# Changing a minibinder against a Chloroflexota cupin

The target is a cupin type-2 domain-containing protein from Chloroflexota.

Target sequence: MKVQNYRQVKNIIAGSGVTMRVVAGPAEKAPNFVMRVFEIEKGSATPLHTHPWEHEIFIVSGKGVVRGAGRESPLQEGDAVTVLPGEQHSFLNTGRDIFRLICVVPLVDGKMPGMPARD

Starting binder sequence: SEEREELLRRLRRLRRVARRYGFEKPLRVVEANIEYLEEEGDNVDPVVLHVLWASRNQLAREAREEIRRRQ

Predicted starting complex, target first:
Amino acid sequence: MKVQNYRQVKNIIAGSGVTMRVVAGPAEKAPNFVMRVFEIEKGSATPLHTHPWEHEIFIVSGKGVVRGAGRESPLQEGDAVTVLPGEQHSFLNTGRDIFRLICVVPLVDGKMPGMPARD
Amino acid sequence: SEEREELLRRLRRLRRVARRYGFEKPLRVVEANIEYLEEEGDNVDPVVLHVLWASRNQLAREAREEIRRRQ
Repeated sequence: MKVQNYRQVKNIIAGSGVTMRVVAGPAEKAPNFVMRVFEIEKGSATPLHTHPWEHEIFIVSGKGVVRGAGRESPLQEGDAVTVLPGEQHSFLNTGRDIFRLICVVPLVDGKMPGMPARD
Repeated sequence: SEEREELLRRLRRLRRVARRYGFEKPLRVVEANIEYLEEEGDNVDPVVLHVLWASRNQLAREAREEIRRRQ
């Protein structure tokens, strides 16, 4: 077993005002899931996109919304979010503090499910 | 990998656009992502590669929209 604090994991810039850390997955020899921590600055949002796998998300702190396909749902600490395969989604920080969430994605046959379509 | 190399080509193109039009925030993101991909080489985690692709696509859409607004 391995224990590490997410603050010690490499923080990767994943967009304007968005960072991501891969805190559990293939690097730890975990074969089925990848756990990531996203931090979203005030007024920033993750890219709006779709993909053929789900997200299972837990809101660690802060306030925001999940939006996509003409819908928007408010989010706060303690909320769990399921994004189904093919569902358009983006997470926006609508609060004054960092919007932090855990995002778990599956591995299919031990492999990354694919890449976003090129734009 | 082929996906990593294609992403780098697109990021370098976007960097040139951002420099030309003075898009400072996207430029900082793009430069950081290029540096990361060059440092990691073929060791880039596919999950990270996916996220950087999604980020690049969003930034490129935003850049095209902003250029259109200035016209």

All structures and binding outcomes here are computed predictions, and none has been measured.

## Candidate 1

Once lysine 25 to histidine and histidine 50 to phenylalanine are introduced, the predicted interaction with the target weakens. In the binder's second helix, His25 hydrogen-bonds to target Ser16, which Lys25 only grazed, but binder Val29 loses its packing there. In the third helix, Phe50 keeps the histidine's partners, target His51, Trp53, Met115 and Pro116. Neither change can be blamed separately, and the starting design remains the incumbent.

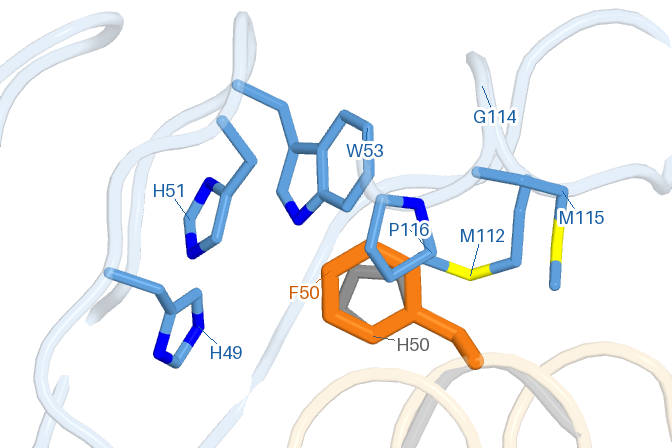
Histidine 50 to phenylalanine near target His51, Trp53, Met115 and Pro116, with the old side chain gray, the new one orange and target residues blue. Dashes in these pictures mark polar contacts in a single prediction; the text follows the consensus of the predictions, so the two can differ.

## Candidate 2

The model says glutamate 3 to arginine strengthens the interface. In the first helix, Glu3 packed against target Met115, while Arg3 only brushes Met115 and Asp119. A positive charge may suit the acidic Asp119, and binder Val47 gains target Val105, but other packing is lost, so the contacts leave the gain largely unexplained. This candidate becomes the incumbent.

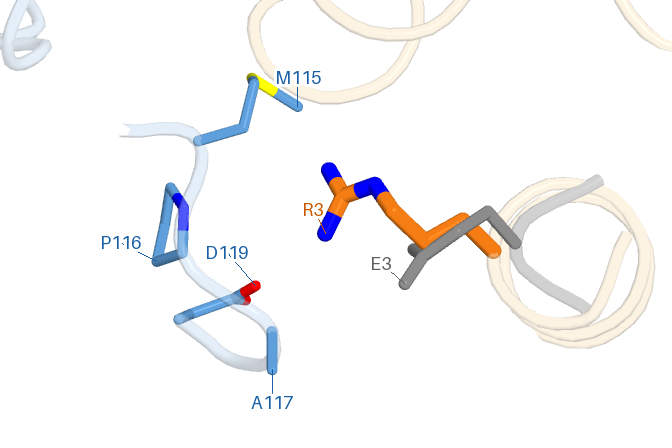
Glutamate 3 to arginine, with target Met115 and Asp119.

## Candidate 3

In the variant with alanine 54 to tyrosine and serine 55 to tyrosine, the binder's predicted hold is weaker. Both sit in the third helix. Ala54 fitted against target Pro47 and His49, whereas Tyr54 lies against Trp53 and Pro116, perhaps too large for the original spot. Tyr55 packs against target Ala14, Gly15 and Pro47, which serine hardly reached. Both changes are dropped.

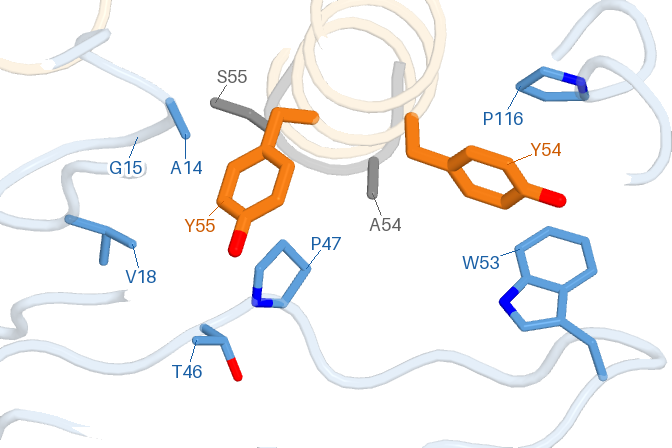
Alanine 54 to tyrosine and serine 55 to tyrosine, with target Ala14, Gly15, Pro47, Trp53 and Pro116.

## Candidate 4

With alanine 32 to leucine and valine 48 to serine, predicted recognition of the target is far poorer than the incumbent's. Leu32, in the second helix, keeps alanine's contact with target Ile13. Val48, in the third, covered target Ile12 and Met20, which the small, polar serine scarcely reaches. Lost hydrophobic packing is a plausible cause, though Leu32 may contribute. Neither change is kept.

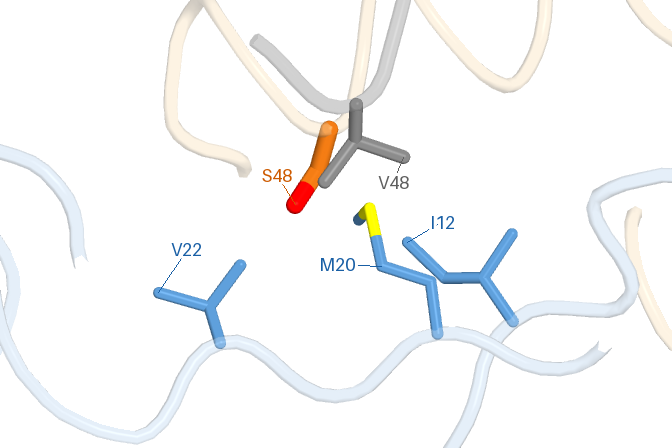
Valine 48 to serine, with target Ile12, Met20 and Val22.

## Candidate 5

Introducing arginine 10 to glutamine, lysine 25 to arginine and alanine 54 to lysine sharply lowers predicted affinity. Binder position 10 has no stable contact either way, and position 25 still just skims target Ser16. Lys54 gives up target Pro47 and His49 and merely grazes Trp53. That makes the long, charged lysine the likeliest culprit, and the incumbent stays.

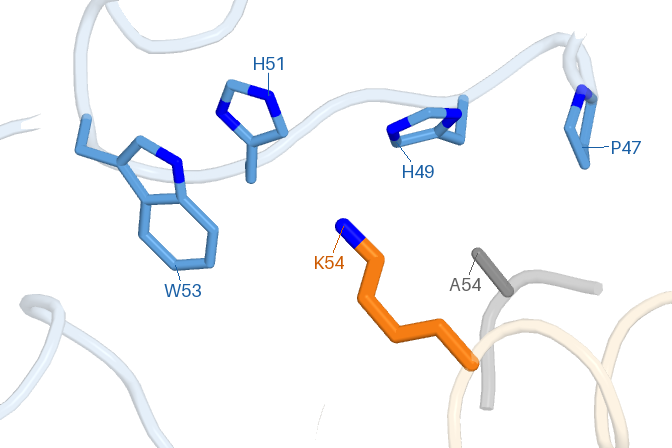
Alanine 54 to lysine, with target Pro47, His49 and Trp53.

## Candidate 6

Once aspartate 45 to leucine, leucine 52 to asparagine and alanine 54 to glutamine are introduced, the modelled interaction weakens greatly. Leu45, in the loop before the third helix, firms up a faint contact with target Pro26, and Asn52 stays as marginal as leucine was. Gln54 hydrogen-bonds to target His49 but leaves Pro47. The binder shifts, and its Asn33 loses a hydrogen bond to the target Ile13 backbone. The new contacts apparently cannot compensate, and all three changes are discarded.

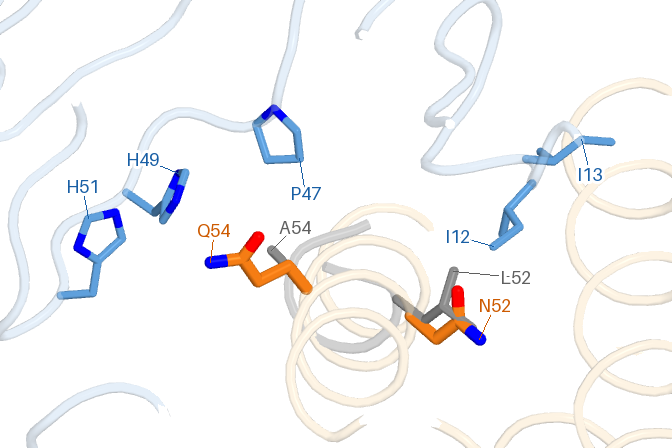
Alanine 54 to glutamine and leucine 52 to asparagine, with target Ile12, Ile13, Pro47 and His49.

## Candidate 7

The model says valine 29 to alanine with glutamate 39 to glutamine greatly weakens the interface. In the second helix, Val29 rested on target Ile13, Gly15 and Ser16, while alanine retains only a trace of the Ile13 contact. Gln39 loses a charge but grazes target Lys10 as glutamate did. The lost packing looks more important, and the incumbent stands.

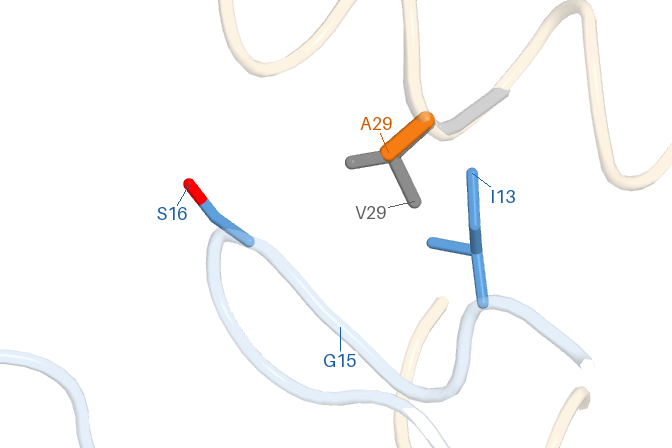
Valine 29 to alanine, with target Ile13, Gly15 and Ser16.

## Candidate 8

In the variant with valine 29 to alanine alone, the predicted hold is much weaker. The same packing disappears, even though binder Glu39 now forms a salt bridge with target Lys10. This change therefore suffices for a large loss, probably because a lone methyl group cannot cover the target's strand and adjoining loop. Val29 stays.

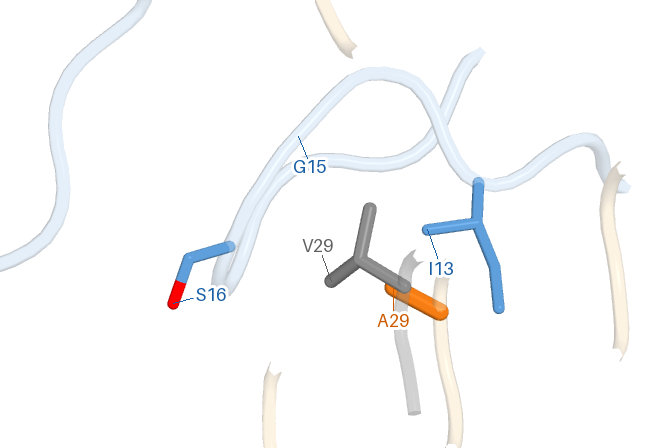
Valine 29 to alanine as a single change, with target Ile13, Gly15 and Ser16.

## Candidate 9

With aspartate 45 to glutamate and valine 51 to tyrosine, predicted recognition improves over the incumbent's. Glu45 touches the target only lightly, as aspartate did. In the third helix, Tyr51 keeps valine's contacts with target Ala14 and Met20, extends to Phe38 and Pro47, and hydrogen-bonds to the Ala14 backbone. An aromatic ring with a polar tip seems well suited here, although its effect is not isolated. Both changes enter the new incumbent.

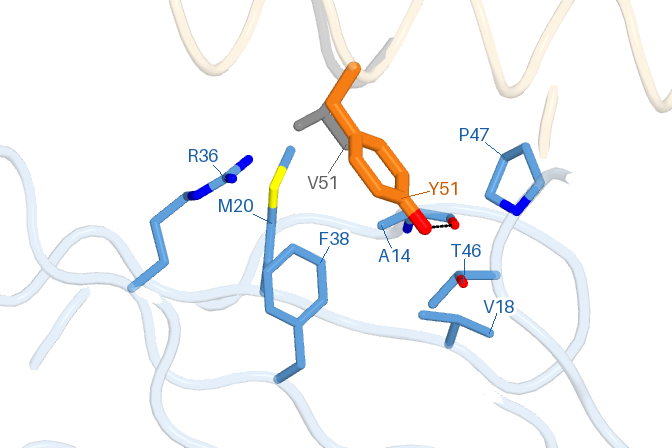
Valine 51 to tyrosine, with target Ala14, Met20, Phe38 and Pro47.

## Candidate 10

Introducing leucine 52 to phenylalanine leaves predicted affinity about the same. Leucine barely reached the target, and the ring packs against target Ile12 and Met20. However, binder Val29 loses target Ile13, and the hydrogen bond to the target Ala14 backbone passes from binder Tyr51 to Ser55. Gains and losses may cancel, and Leu52 stays.

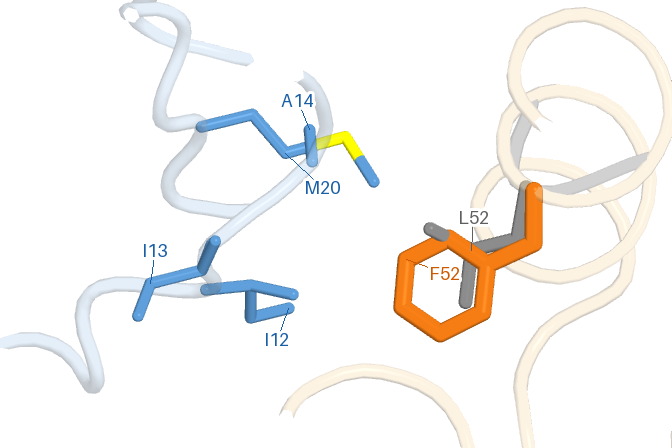
Leucine 52 to phenylalanine, with target Ile12, Ile13, Ala14 and Met20.

## Candidate 11

Once alanine 54 to glycine is introduced, the predicted interaction weakens. Removing the methyl group ends the packing against target Pro47 and His49, and glycine may also loosen the helix. Together with the larger residues already tried, this suggests a spot sized for alanine, which the incumbent retains.

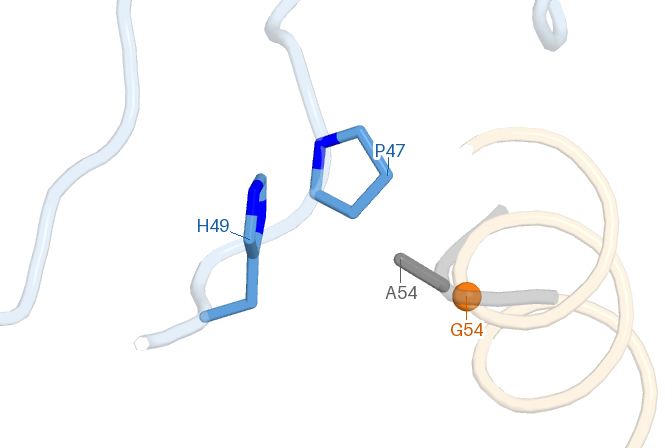
Alanine 54 to glycine, with target Pro47 and His49.

## Candidate 12

The model says valine 29 to threonine with leucine 59 to tyrosine weakens the interface. Thr29 keeps target Gly15 and hydrogen-bonds to the Ser16 backbone, but loses Ile13. Tyr59, in the third helix, makes those same contacts where leucine only skimmed Ser16. The polar gains may not replace valine's hydrophobic contact, and neither change carries forward.

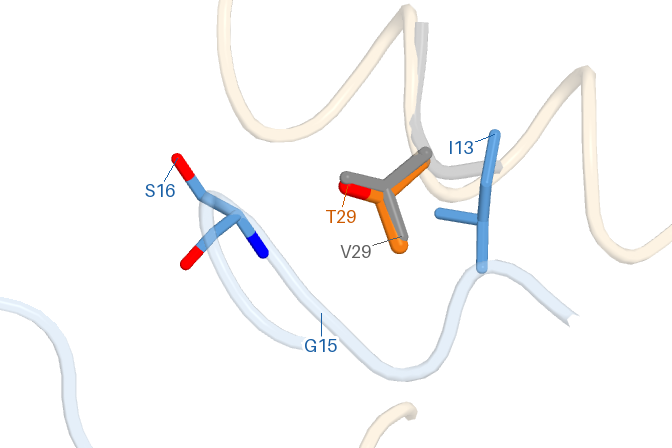
Valine 29 to threonine, with target Ile13, Gly15 and Ser16.

## Candidate 13

In the variant with proline 46 to aspartate, leucine 52 to phenylalanine and serine 55 to leucine, the predicted hold is far weaker. The model cannot place the binder reliably, so there are no new contacts to read. Pro46 began the third helix and packed against target Met112, a hydrophobic partner ill suited to aspartate. Phe52 was neutral alone, so suspicion falls on Asp46, Leu55 or the combination. The incumbent stays.

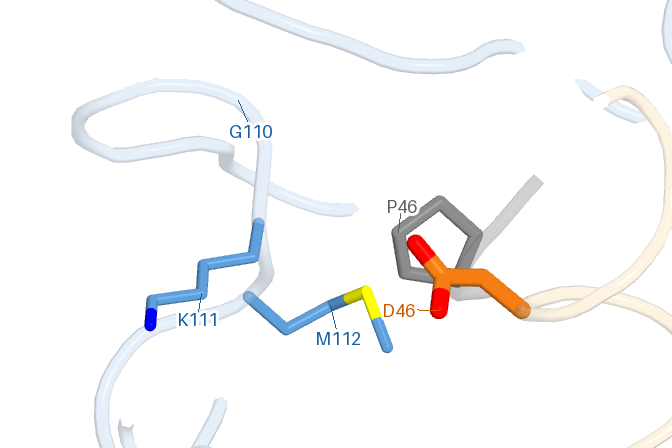
Proline 46 to aspartate, laid onto the incumbent's pose, with target Gly110, Lys111 and Met112.

## Candidate 14

With arginine 3 to glutamate, glutamate 6 to lysine and serine 55 to leucine, predicted recognition is better than the incumbent's. Restoring Glu3 removes a salt bridge that Arg3 had by now formed with target Asp119, and binder position 6 has no stable contact before or after. Leu55 packs against target Ala14, Gly15 and Pro47, which serine only brushed. This nonpolar coverage plausibly drives the gain, and it makes Asp46 the stronger suspect in candidate 13. All three changes enter the new incumbent.

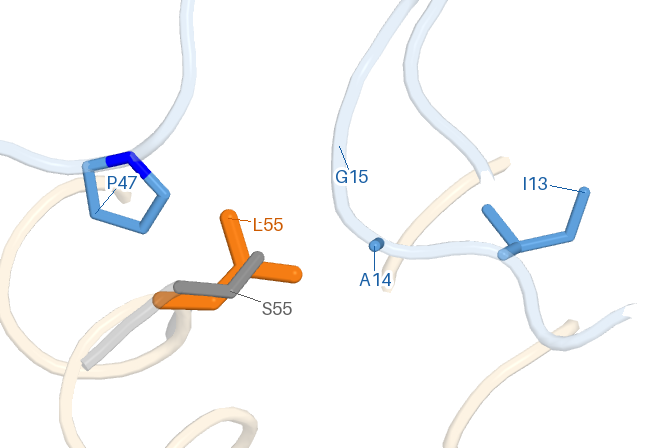
Serine 55 to leucine, with target Ala14, Gly15 and Pro47.

## Candidate 15

Introducing alanine 32 to asparagine and alanine 54 to proline lowers predicted affinity steeply. Asn32 keeps its packing against target Ile13 and adds a hydrogen bond to that residue's backbone. Pro54 hardly reaches target His49, where alanine packed. A proline in mid-helix may distort the binder's main contact surface, though the changes are not separated. Both are dropped.

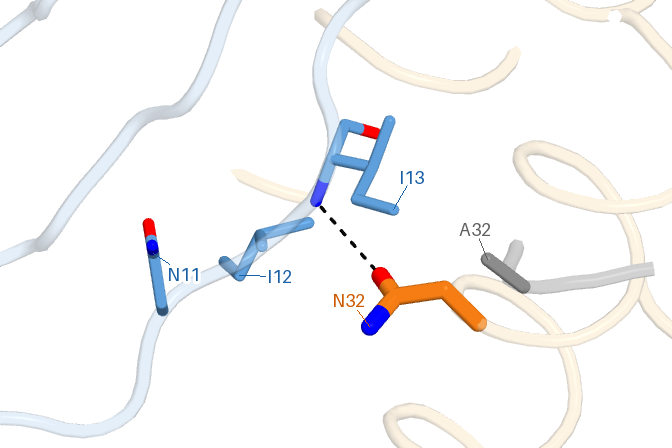
Alanine 32 to asparagine, with target Asn11, Ile12 and Ile13.

## Candidate 16

Once glutamate 39 to aspartate, proline 46 to serine and glutamine 58 to isoleucine are introduced, the modelled interaction weakens. The shorter Asp39 loses the salt bridge to target Lys10, and Ser46 loses target Met112. In the third helix, Ile58 keeps target Pro47 and adds His49, but cannot make glutamine's hydrogen bond to the Leu48 backbone. Any of these losses could matter, and the incumbent stands.

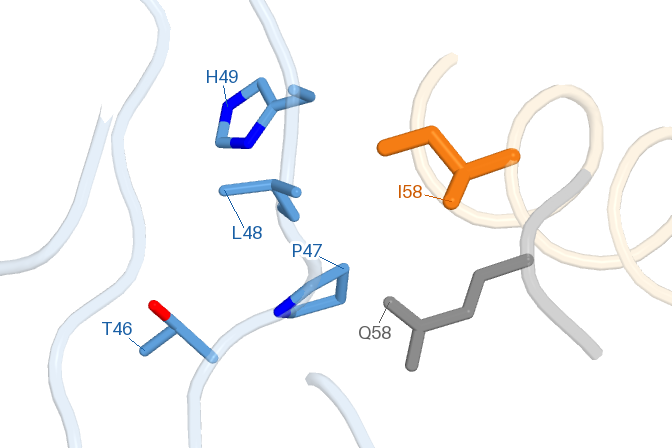
Glutamine 58 to isoleucine, with target Pro47, Leu48 and His49.

## The resulting design

Candidate 14 is the best overall, with a confidently modelled interface and far better predicted binding than the start. It differs from the start at Lys6, Glu45, Tyr51 and Leu55, with position 3 back at glutamate.

Final binder sequence: SEEREKLLRRLRRLRRVARRYGFEKPLRVVEANIEYLEEEGDNVEPVVLHYLWALRNQLAREAREEIRRRQ

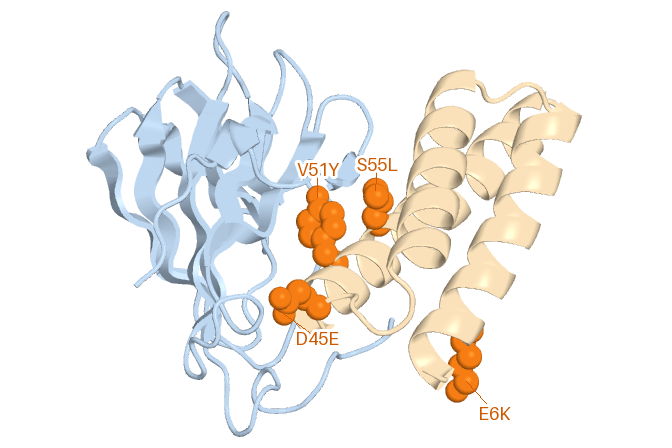
The final complex, with the target pale blue, the binder pale orange and side chains that differ from the start as orange spheres.

## What this target wants

The predictions favor a largely nonpolar face on the binder's third helix. Val47 meets target Val34, Val105 and Met112, and Val48 covers target Ile12 and Met20. Position 51 appears to suit a tyrosine reaching target Phe38 and the Ala14 backbone, and position 55 a leucine over target Ala14, Gly15 and Pro47. Position 54 favors alanine, since every candidate replacing it fares worse.

On the second helix, the predictions favor Val29 against target Ile13, Gly15 and Ser16. The best design also has polar anchors: binder Asn33 and Gln58 bond to the target backbone, while Glu39 and Glu40 pair with target Lys10.

The predictions argue against shrinking binder Val29 or Ala54 and, less directly, against polar residues at 46 and 48 or bulk or proline at 54. Candidates that gain a hydrogen bond while giving up established packing are generally predicted to bind less well.